Biochemist: How does an antibody grip a surface that mixes greasy side chains, charges of both signs and exposed backbone? That is the problem posed by this phage tail protein from Oscillospiraceae.

The target sequence: MSKKGKIKLDIGTRSFYMDGVKRSGGYIQEETKAVNGILRNISGKAAEIFQFSGRIAPSDKAYAWAALSENGGKTINFTADGVLYSGYILSEIEMDFQPDRMIGSLMIKLRGAE

The starting Fv, numbered sequentially along each chain: VH: EVQLVESGGGLVQPGGSLRLSCATSGYSFRSYYIHWVRQAPGKGLEWVASIDPVEDIINYNQRFKGRFTISLDKSKRTAYLQMNSLRAEDTAVYYCASSVFYKLEYWGQGTLVTVSS VL: DIQMTQSPSSLSASVGDRVTITCRASQSLDNGYKFLVHWYQQKPGKAPKVLISYISRLQSGVPSRFSGSGSGTDFTLTISSLQPEDFATYYCQHYRKKLLTFGQGTKVEIK

This is the structural model for those sequences.
């Protein structure tokens, strides 16, 4: 698949080159008053849900399903464009092939485990 | 410990209404879809509805759309099933269950709804 | 919508027998959704529990005598050597486009 201009999504031993990502439900930086007056921020997940969208050739169906079989429903880490995100669950892989189209759509969703 | 606890079942007359509750604890509430699944006596499992606590996405089995409404109180970590215009065929044990990938990993004990004169 | 039809509706078998339960989808699942088939065990008076997820992945604590396979329209749960504790009803379940469908169930009775 073409890699230029795409988001490289790494899940386990599998890589996907996605066209876009939607992020939702992320943590807002939270101020917590400390006993000694030092502000502490809660840091963690960039978002509660990452939804990646892209295209997939029919010949790549087995490769995409292998990611689901190996990692689906487990708490995992993933990498998107080299940035590591920890503590996520691979919660969906959806592929949709129209009868008269050579390229299908691919959606991959990751949800924060915590 | 992961727990889902249904309540609100009971005896109701045909045409009546009933609200079921599903209190959840022991896991990241925002990471899981909440589902209602029912089972009539001696019958199989029938999926009713689901709700996503983050995106507020609701899905219904079309057989129940319009009569049953799923909702969520995020602060109480509690899902609800409002059942209206009840019929004898709605007599069943109602389970709540939670899923990440529509694999219903955690289940409550169920609550019995009996619709009878 | 995809319908999931299980066969048989019930069966009776002896301890040690190989038992096979089939779940057939009303259309091929190879069109991008085949790995969203799960199997549940339900004992009388209890809530169901997941046995096998994603066609063939055993849940933690499930004995290795259970296995799952399938593609296209046909999916199978196999118990290689039936044990007394396997008396239960088994359900397949499919997810597609945010909708869940259960098979009608297969009751397994031990002779």

Structural biologist: It has to cover the nonpolar patches without stranding polar groups. All structures and binding outcomes here are computed, not measured.

Biochemist: What about valine in place of light-chain Asn31, with aspartate in place of Gly32?

Structural biologist: This mutant is predicted to impair binding. In CDR-L1, position 31 trades a glancing contact with target Phe97 for one with Lys61. Asp32 still skims target Trp65 and Met95, and now also Phe97 and Asp96. Like charges may repel, but the substitutions cannot be separated.

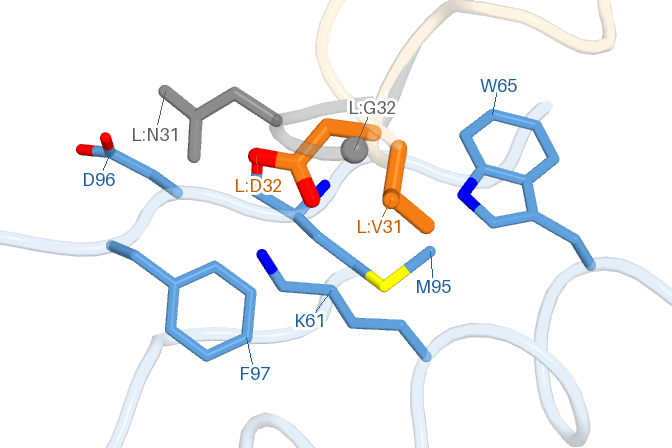
Light-chain valine in place of Asn31 and aspartate in place of Gly32 near target Lys61, Trp65 and Asp96, with old side chains gray, new ones orange and the target blue. In every panel, a dashed line is a polar contact in that particular model; the discussion ignores those that don't recur across predictions.

Biochemist: And methionine in place of light-chain Gly32?

Structural biologist: That is predicted to impair binding too. Glycine only grazes target Trp65 and Met95, and the mutant cannot be placed reliably. Perhaps the loop needs glycine's small size or flexibility.

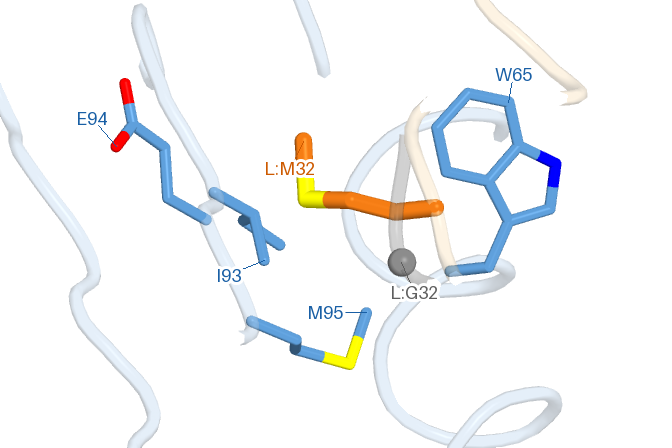
Methionine in place of light-chain Gly32, near target Trp65 and Met95.

Biochemist: Glutamate in place of heavy-chain Ser31?

Structural biologist: It is predicted to impair binding severely. This CDR-H1 serine hydrogen-bonds to the backbone of target Gly112, while the mutant's position is uncertain. An acid plausibly sits badly so near the target's terminal Glu114.

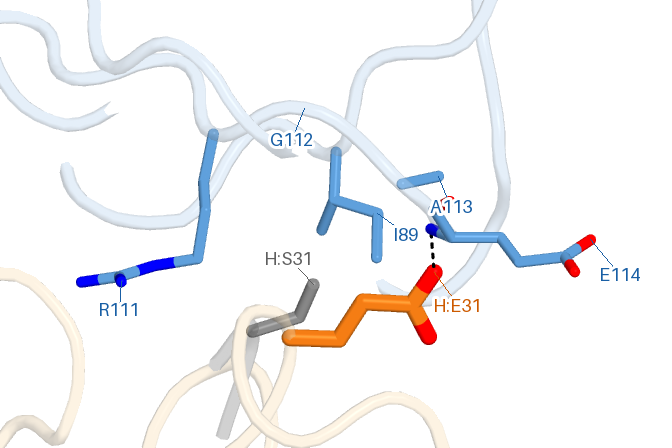
Glutamate in place of heavy-chain Ser31, near target Gly112 and Glu114.

Biochemist: Take the light chain with serine in place of Asn31, valine in place of Lys34 and isoleucine in place of Phe35.

Structural biologist: Together they are predicted to impair binding. In the baseline, Asn31 brushes target Phe97, Lys34 has no consistent partner and Phe35 rests against target Trp65. Losing that aromatic contact might matter, but no dependable arrangement emerges to confirm it.

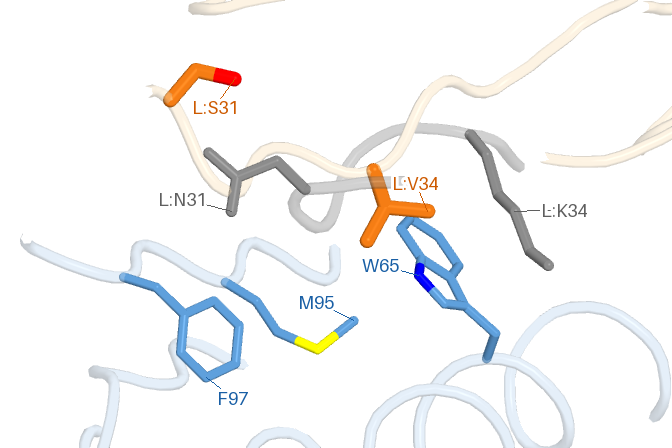
Light-chain serine in place of Asn31 and valine in place of Lys34, near target Trp65 and Phe97.

Biochemist: What does leucine in place of heavy-chain Ser99 do?

Structural biologist: It is predicted to improve binding and becomes the baseline. Neither residue keeps contact with the target, so leucine may act by shaping CDR-H3. Elsewhere, light-chain Arg57 gains a hydrogen bond to target Ser69, while heavy-chain Arg30 loses its backbone hydrogen bond with target Arg111.

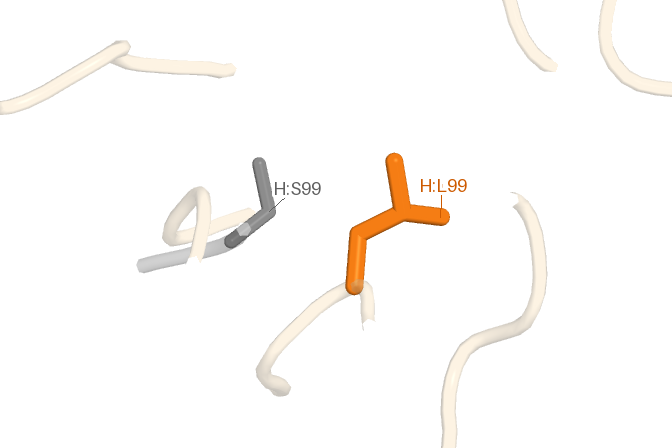
Leucine in place of heavy-chain Ser99, with no target residue close enough to draw.

Biochemist: Now tyrosine in place of heavy-chain Ser28, plus light-chain valine in place of Lys34 and tyrosine in place of Phe35?

Structural biologist: The combination is predicted to improve binding, and all three carry forward. Tyr28 lies against target Ala113, giving up serine's backbone hydrogen bonds to Ala113 and Glu114. Val34 now meets target Trp65, and Tyr35 leaves it. Light-chain Tyr33 also settles on Trp65 and hydrogen-bonds to the target's Ile93 backbone, while light-chain Gly32 gains a backbone hydrogen bond with target Lys61. A better-seated CDR-L1 may be responsible, though no single substitution can take credit.

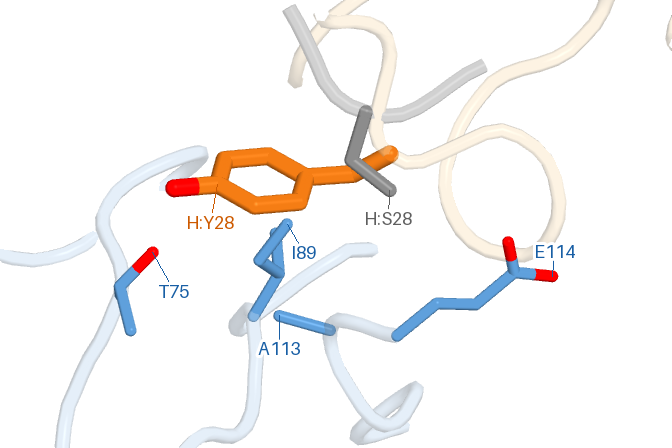
Tyrosine in place of heavy-chain Ser28, near target Ile89, Ala113 and Glu114.

Biochemist: Suppose we have aspartate in place of light-chain Val34.

Structural biologist: That is predicted to impair binding sharply. Aspartate still touches target Trp65 and even adds a hydrogen bond to it, but light-chain Tyr33 loses contact with target Glu94. One hydrogen bond probably cannot repay stripping water from a carboxylate.

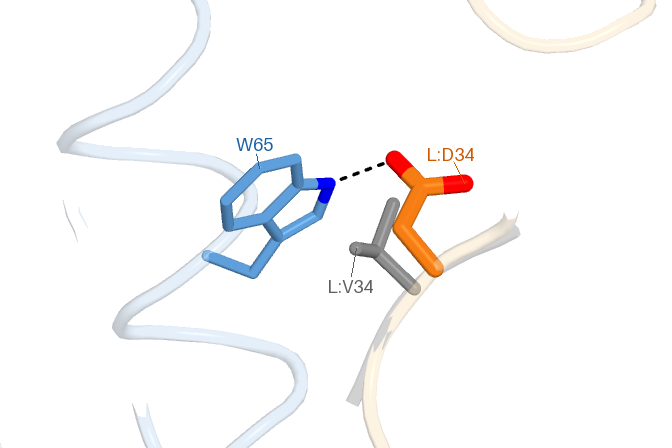
Aspartate in place of light-chain Val34, beside target Trp65.

Biochemist: Serine in place of heavy-chain Arg30, with isoleucine in place of light-chain Leu99?

Structural biologist: Predicted binding is essentially unchanged, so the baseline stays. Arginine's packing against target Glu114 gives way to a serine hydrogen bond with Glu48, possibly an even trade. Neither residue at light-chain 99, in CDR-L3, holds a target contact.

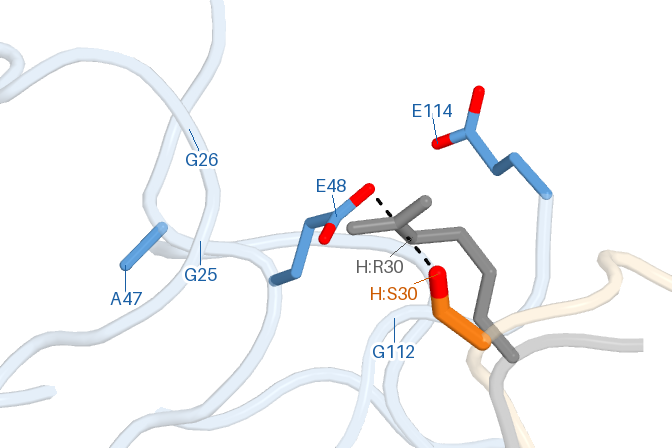
Serine in place of heavy-chain Arg30, near target Glu48 and Glu114.

Biochemist: Consider heavy-chain asparagine in place of Ser31, tryptophan in place of Asp52 and asparagine in place of Phe101.

Structural biologist: This mutant is predicted to impair binding greatly, and its placement is unreliable. In the baseline, Ser31 bonds to the target's Gly112 backbone, Asp52 of CDR-H2 forms a salt bridge with target Arg111, and Phe101 of CDR-H3 nestles among target Trp65, Ser69, Gly72, Ser91 and Ile93. Removing either the charge or the ring could be costly, but the blame cannot be divided.

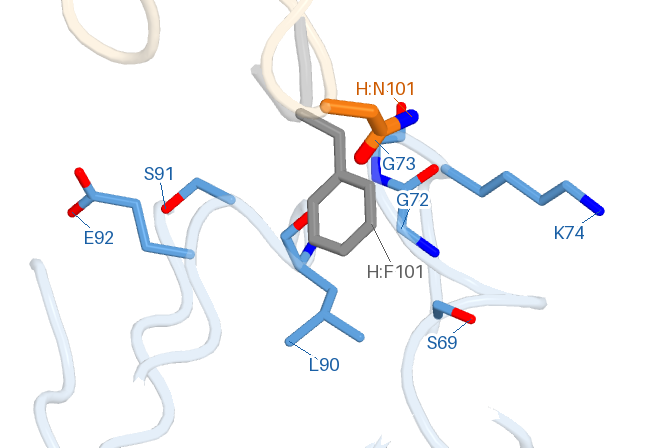
Asparagine in place of heavy-chain Phe101, laid onto the earlier design's pose near target Ser69, Gly72 and Ser91.

Biochemist: How about arginine in place of light-chain Gly32?

Structural biologist: It is predicted to impair binding. Arginine reaches target Asp96, but the backbone bond to Lys61 disappears, and light-chain Tyr33 loses its hold on target Trp65, Ile93 and Glu94. Contacts gained elsewhere apparently fall short. With acidic, nonpolar and basic replacements all unfavorable, the loop seems to need glycine.

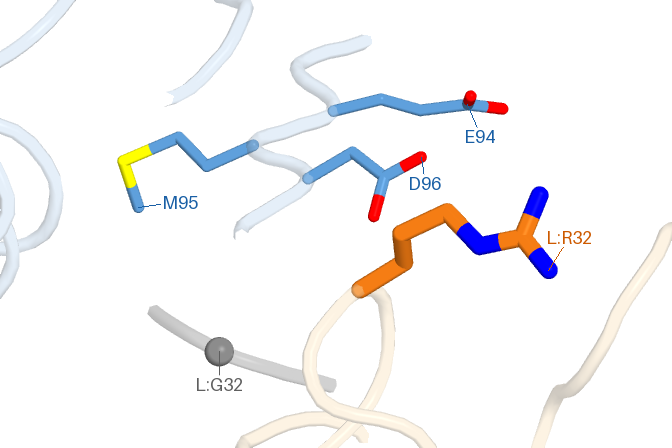
Arginine in place of light-chain Gly32 near target Met95 and Asp96, with the old binder laid onto the new pose.

Biochemist: And heavy-chain leucine in place of Tyr28 and phenylalanine in place of Tyr32, with asparagine in place of light-chain Tyr33?

Structural biologist: They are predicted to impair binding substantially. Position 28 shifts from target Ala113 to Ile89, which position 32 still touches. Asn33 bonds to the target's Met95 backbone instead of Ile93 and lacks tyrosine's packing on Trp65, Glu94 and Met95. Light-chain Gly32 also releases target Lys61. The missing light-chain ring is a likely cause, though it is not isolated.

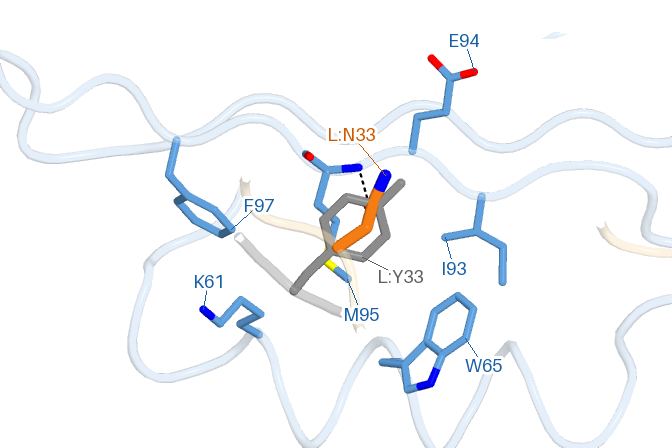
Asparagine in place of light-chain Tyr33, near target Trp65, Ile93, Glu94 and Met95.

Biochemist: Lysine in place of heavy-chain Ser31?

Structural biologist: Predicted binding holds about level, and serine stays. Lysine keeps the contact with target Ile89, lies along Gly112 and Ala113, and moves the backbone hydrogen bond from Gly112 to Ala113. Since a long side chain fits, glutamate's trouble is more likely its charge.

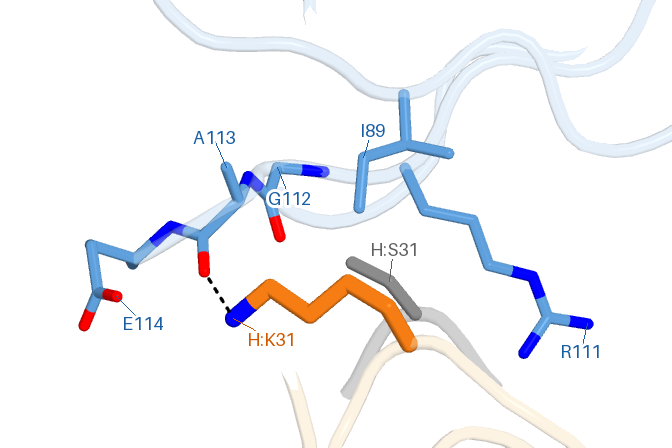
Lysine in place of heavy-chain Ser31, near target Ile89, Gly112 and Ala113.

Biochemist: What happens with phenylalanine in place of heavy-chain Tyr33?

Structural biologist: There is little predicted difference, so tyrosine remains. Its hydrogen bonds to target Glu92 and Arg111 vanish, and the ring now only skims Arg111. Those bonds may be worth little more than the ones to water they replace.

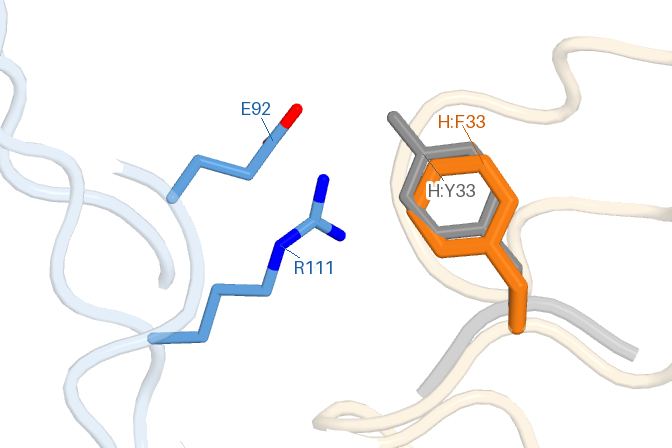
Phenylalanine in place of heavy-chain Tyr33, near target Glu92 and Arg111.

Biochemist: Lysine in place of heavy-chain Val100, together with aspartate in place of light-chain Val34?

Structural biologist: The pair is predicted to impair binding heavily. Lysine loosens valine's contact with target Gly73, and Asp34 again hydrogen-bonds to target Trp65. Heavy-chain Phe101 loses target Trp65, Ser91 and Ile93, while neighboring Tyr102 moves onto Trp65 and Leu68. Aspartate alone carries a large predicted penalty, so lysine's share is unclear.

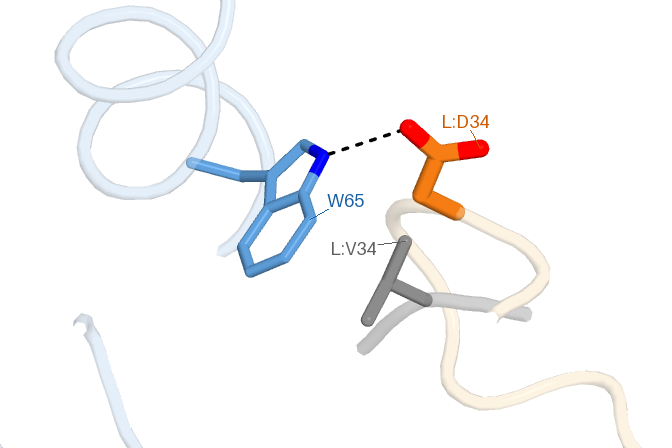
Aspartate in place of light-chain Val34, next to target Trp65.

Biochemist: Tyrosine in place of heavy-chain Arg30, and isoleucine in place of light-chain Tyr54?

Structural biologist: This mutant is predicted to improve binding and becomes the baseline. Position 30 moves from target Glu114 to lie against Glu48, and Ile54 in CDR-L2 retains the contact with target Trp65. Heavy-chain Tyr28 gains packing and a hydrogen bond at Glu48, and heavy-chain Glu55 meets target Ser24. The two tyrosines may enclose Glu48 better, but isoleucine could contribute too.

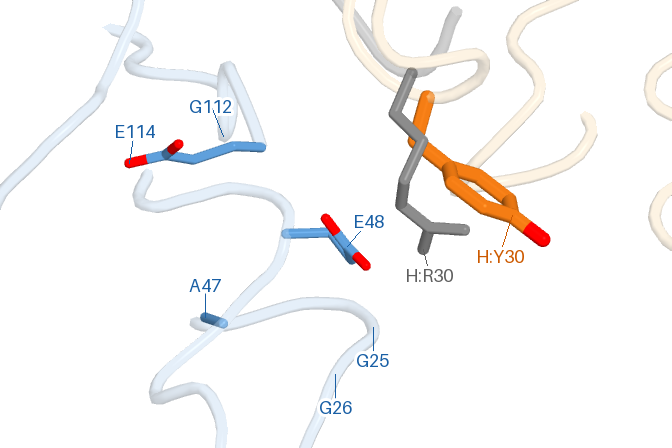
Tyrosine in place of heavy-chain Arg30, near target Glu48 and Glu114.

Biochemist: Which design comes out best overall?

Structural biologist: That one, with a confidently modelled interface and far better predicted binding than the start. It carries heavy-chain Tyr28, Tyr30 and Leu99, and light-chain Val34, Tyr35 and Ile54.

Its sequence: VH: EVQLVESGGGLVQPGGSLRLSCATSGYYFYSYYIHWVRQAPGKGLEWVASIDPVEDIINYNQRFKGRFTISLDKSKRTAYLQMNSLRAEDTAVYYCASLVFYKLEYWGQGTLVTVSS VL: DIQMTQSPSSLSASVGDRVTITCRASQSLDNGYVYLVHWYQQKPGKAPKVLISIISRLQSGVPSRFSGSGSGTDFTLTISSLQPEDFATYYCQHYRKKLLTFGQGTKVEIK

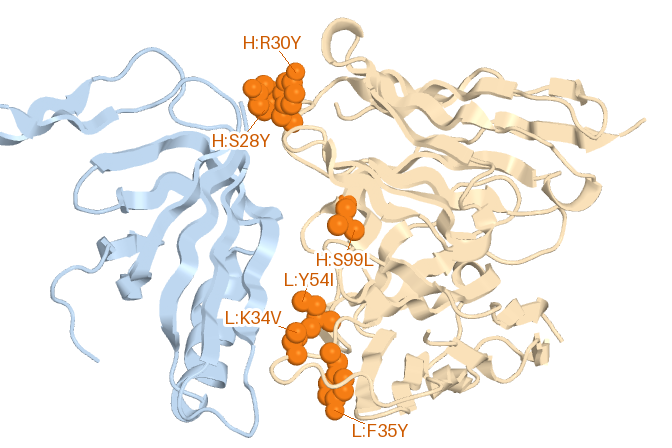
The whole final complex, with the target pale blue, the binder pale orange and side chains that differ from the start as orange spheres.

Biochemist: So what does this target want from a binder?

Structural biologist: The predictions favor aromatic and nonpolar cover for the target's helical Trp65, from heavy-chain Phe101 and light-chain Tyr33, Val34 and Ile54. Light-chain Tyr33 and heavy-chain Tyr102 also bond to the target's Ile93 backbone, and heavy-chain Leu99 seems to help indirectly.

Around target Glu48, they favor tyrosines at heavy-chain 28 and 30, although both arrive alongside other substitutions. Salt bridges complete the modelled interface: heavy-chain Asp52 with target Arg111, heavy-chain Glu55 with target Lys22 and Lys109, and light-chain Lys98 with target Glu92. Heavy-chain 31 accepts serine or lysine, and heavy-chain 33 tyrosine or phenylalanine.

The predictions argue against replacing light-chain Gly32, against acids at light-chain 34 or heavy-chain 31, and, less conclusively, against swapping the rings of heavy-chain Phe101 or light-chain Tyr33 for small polar side chains.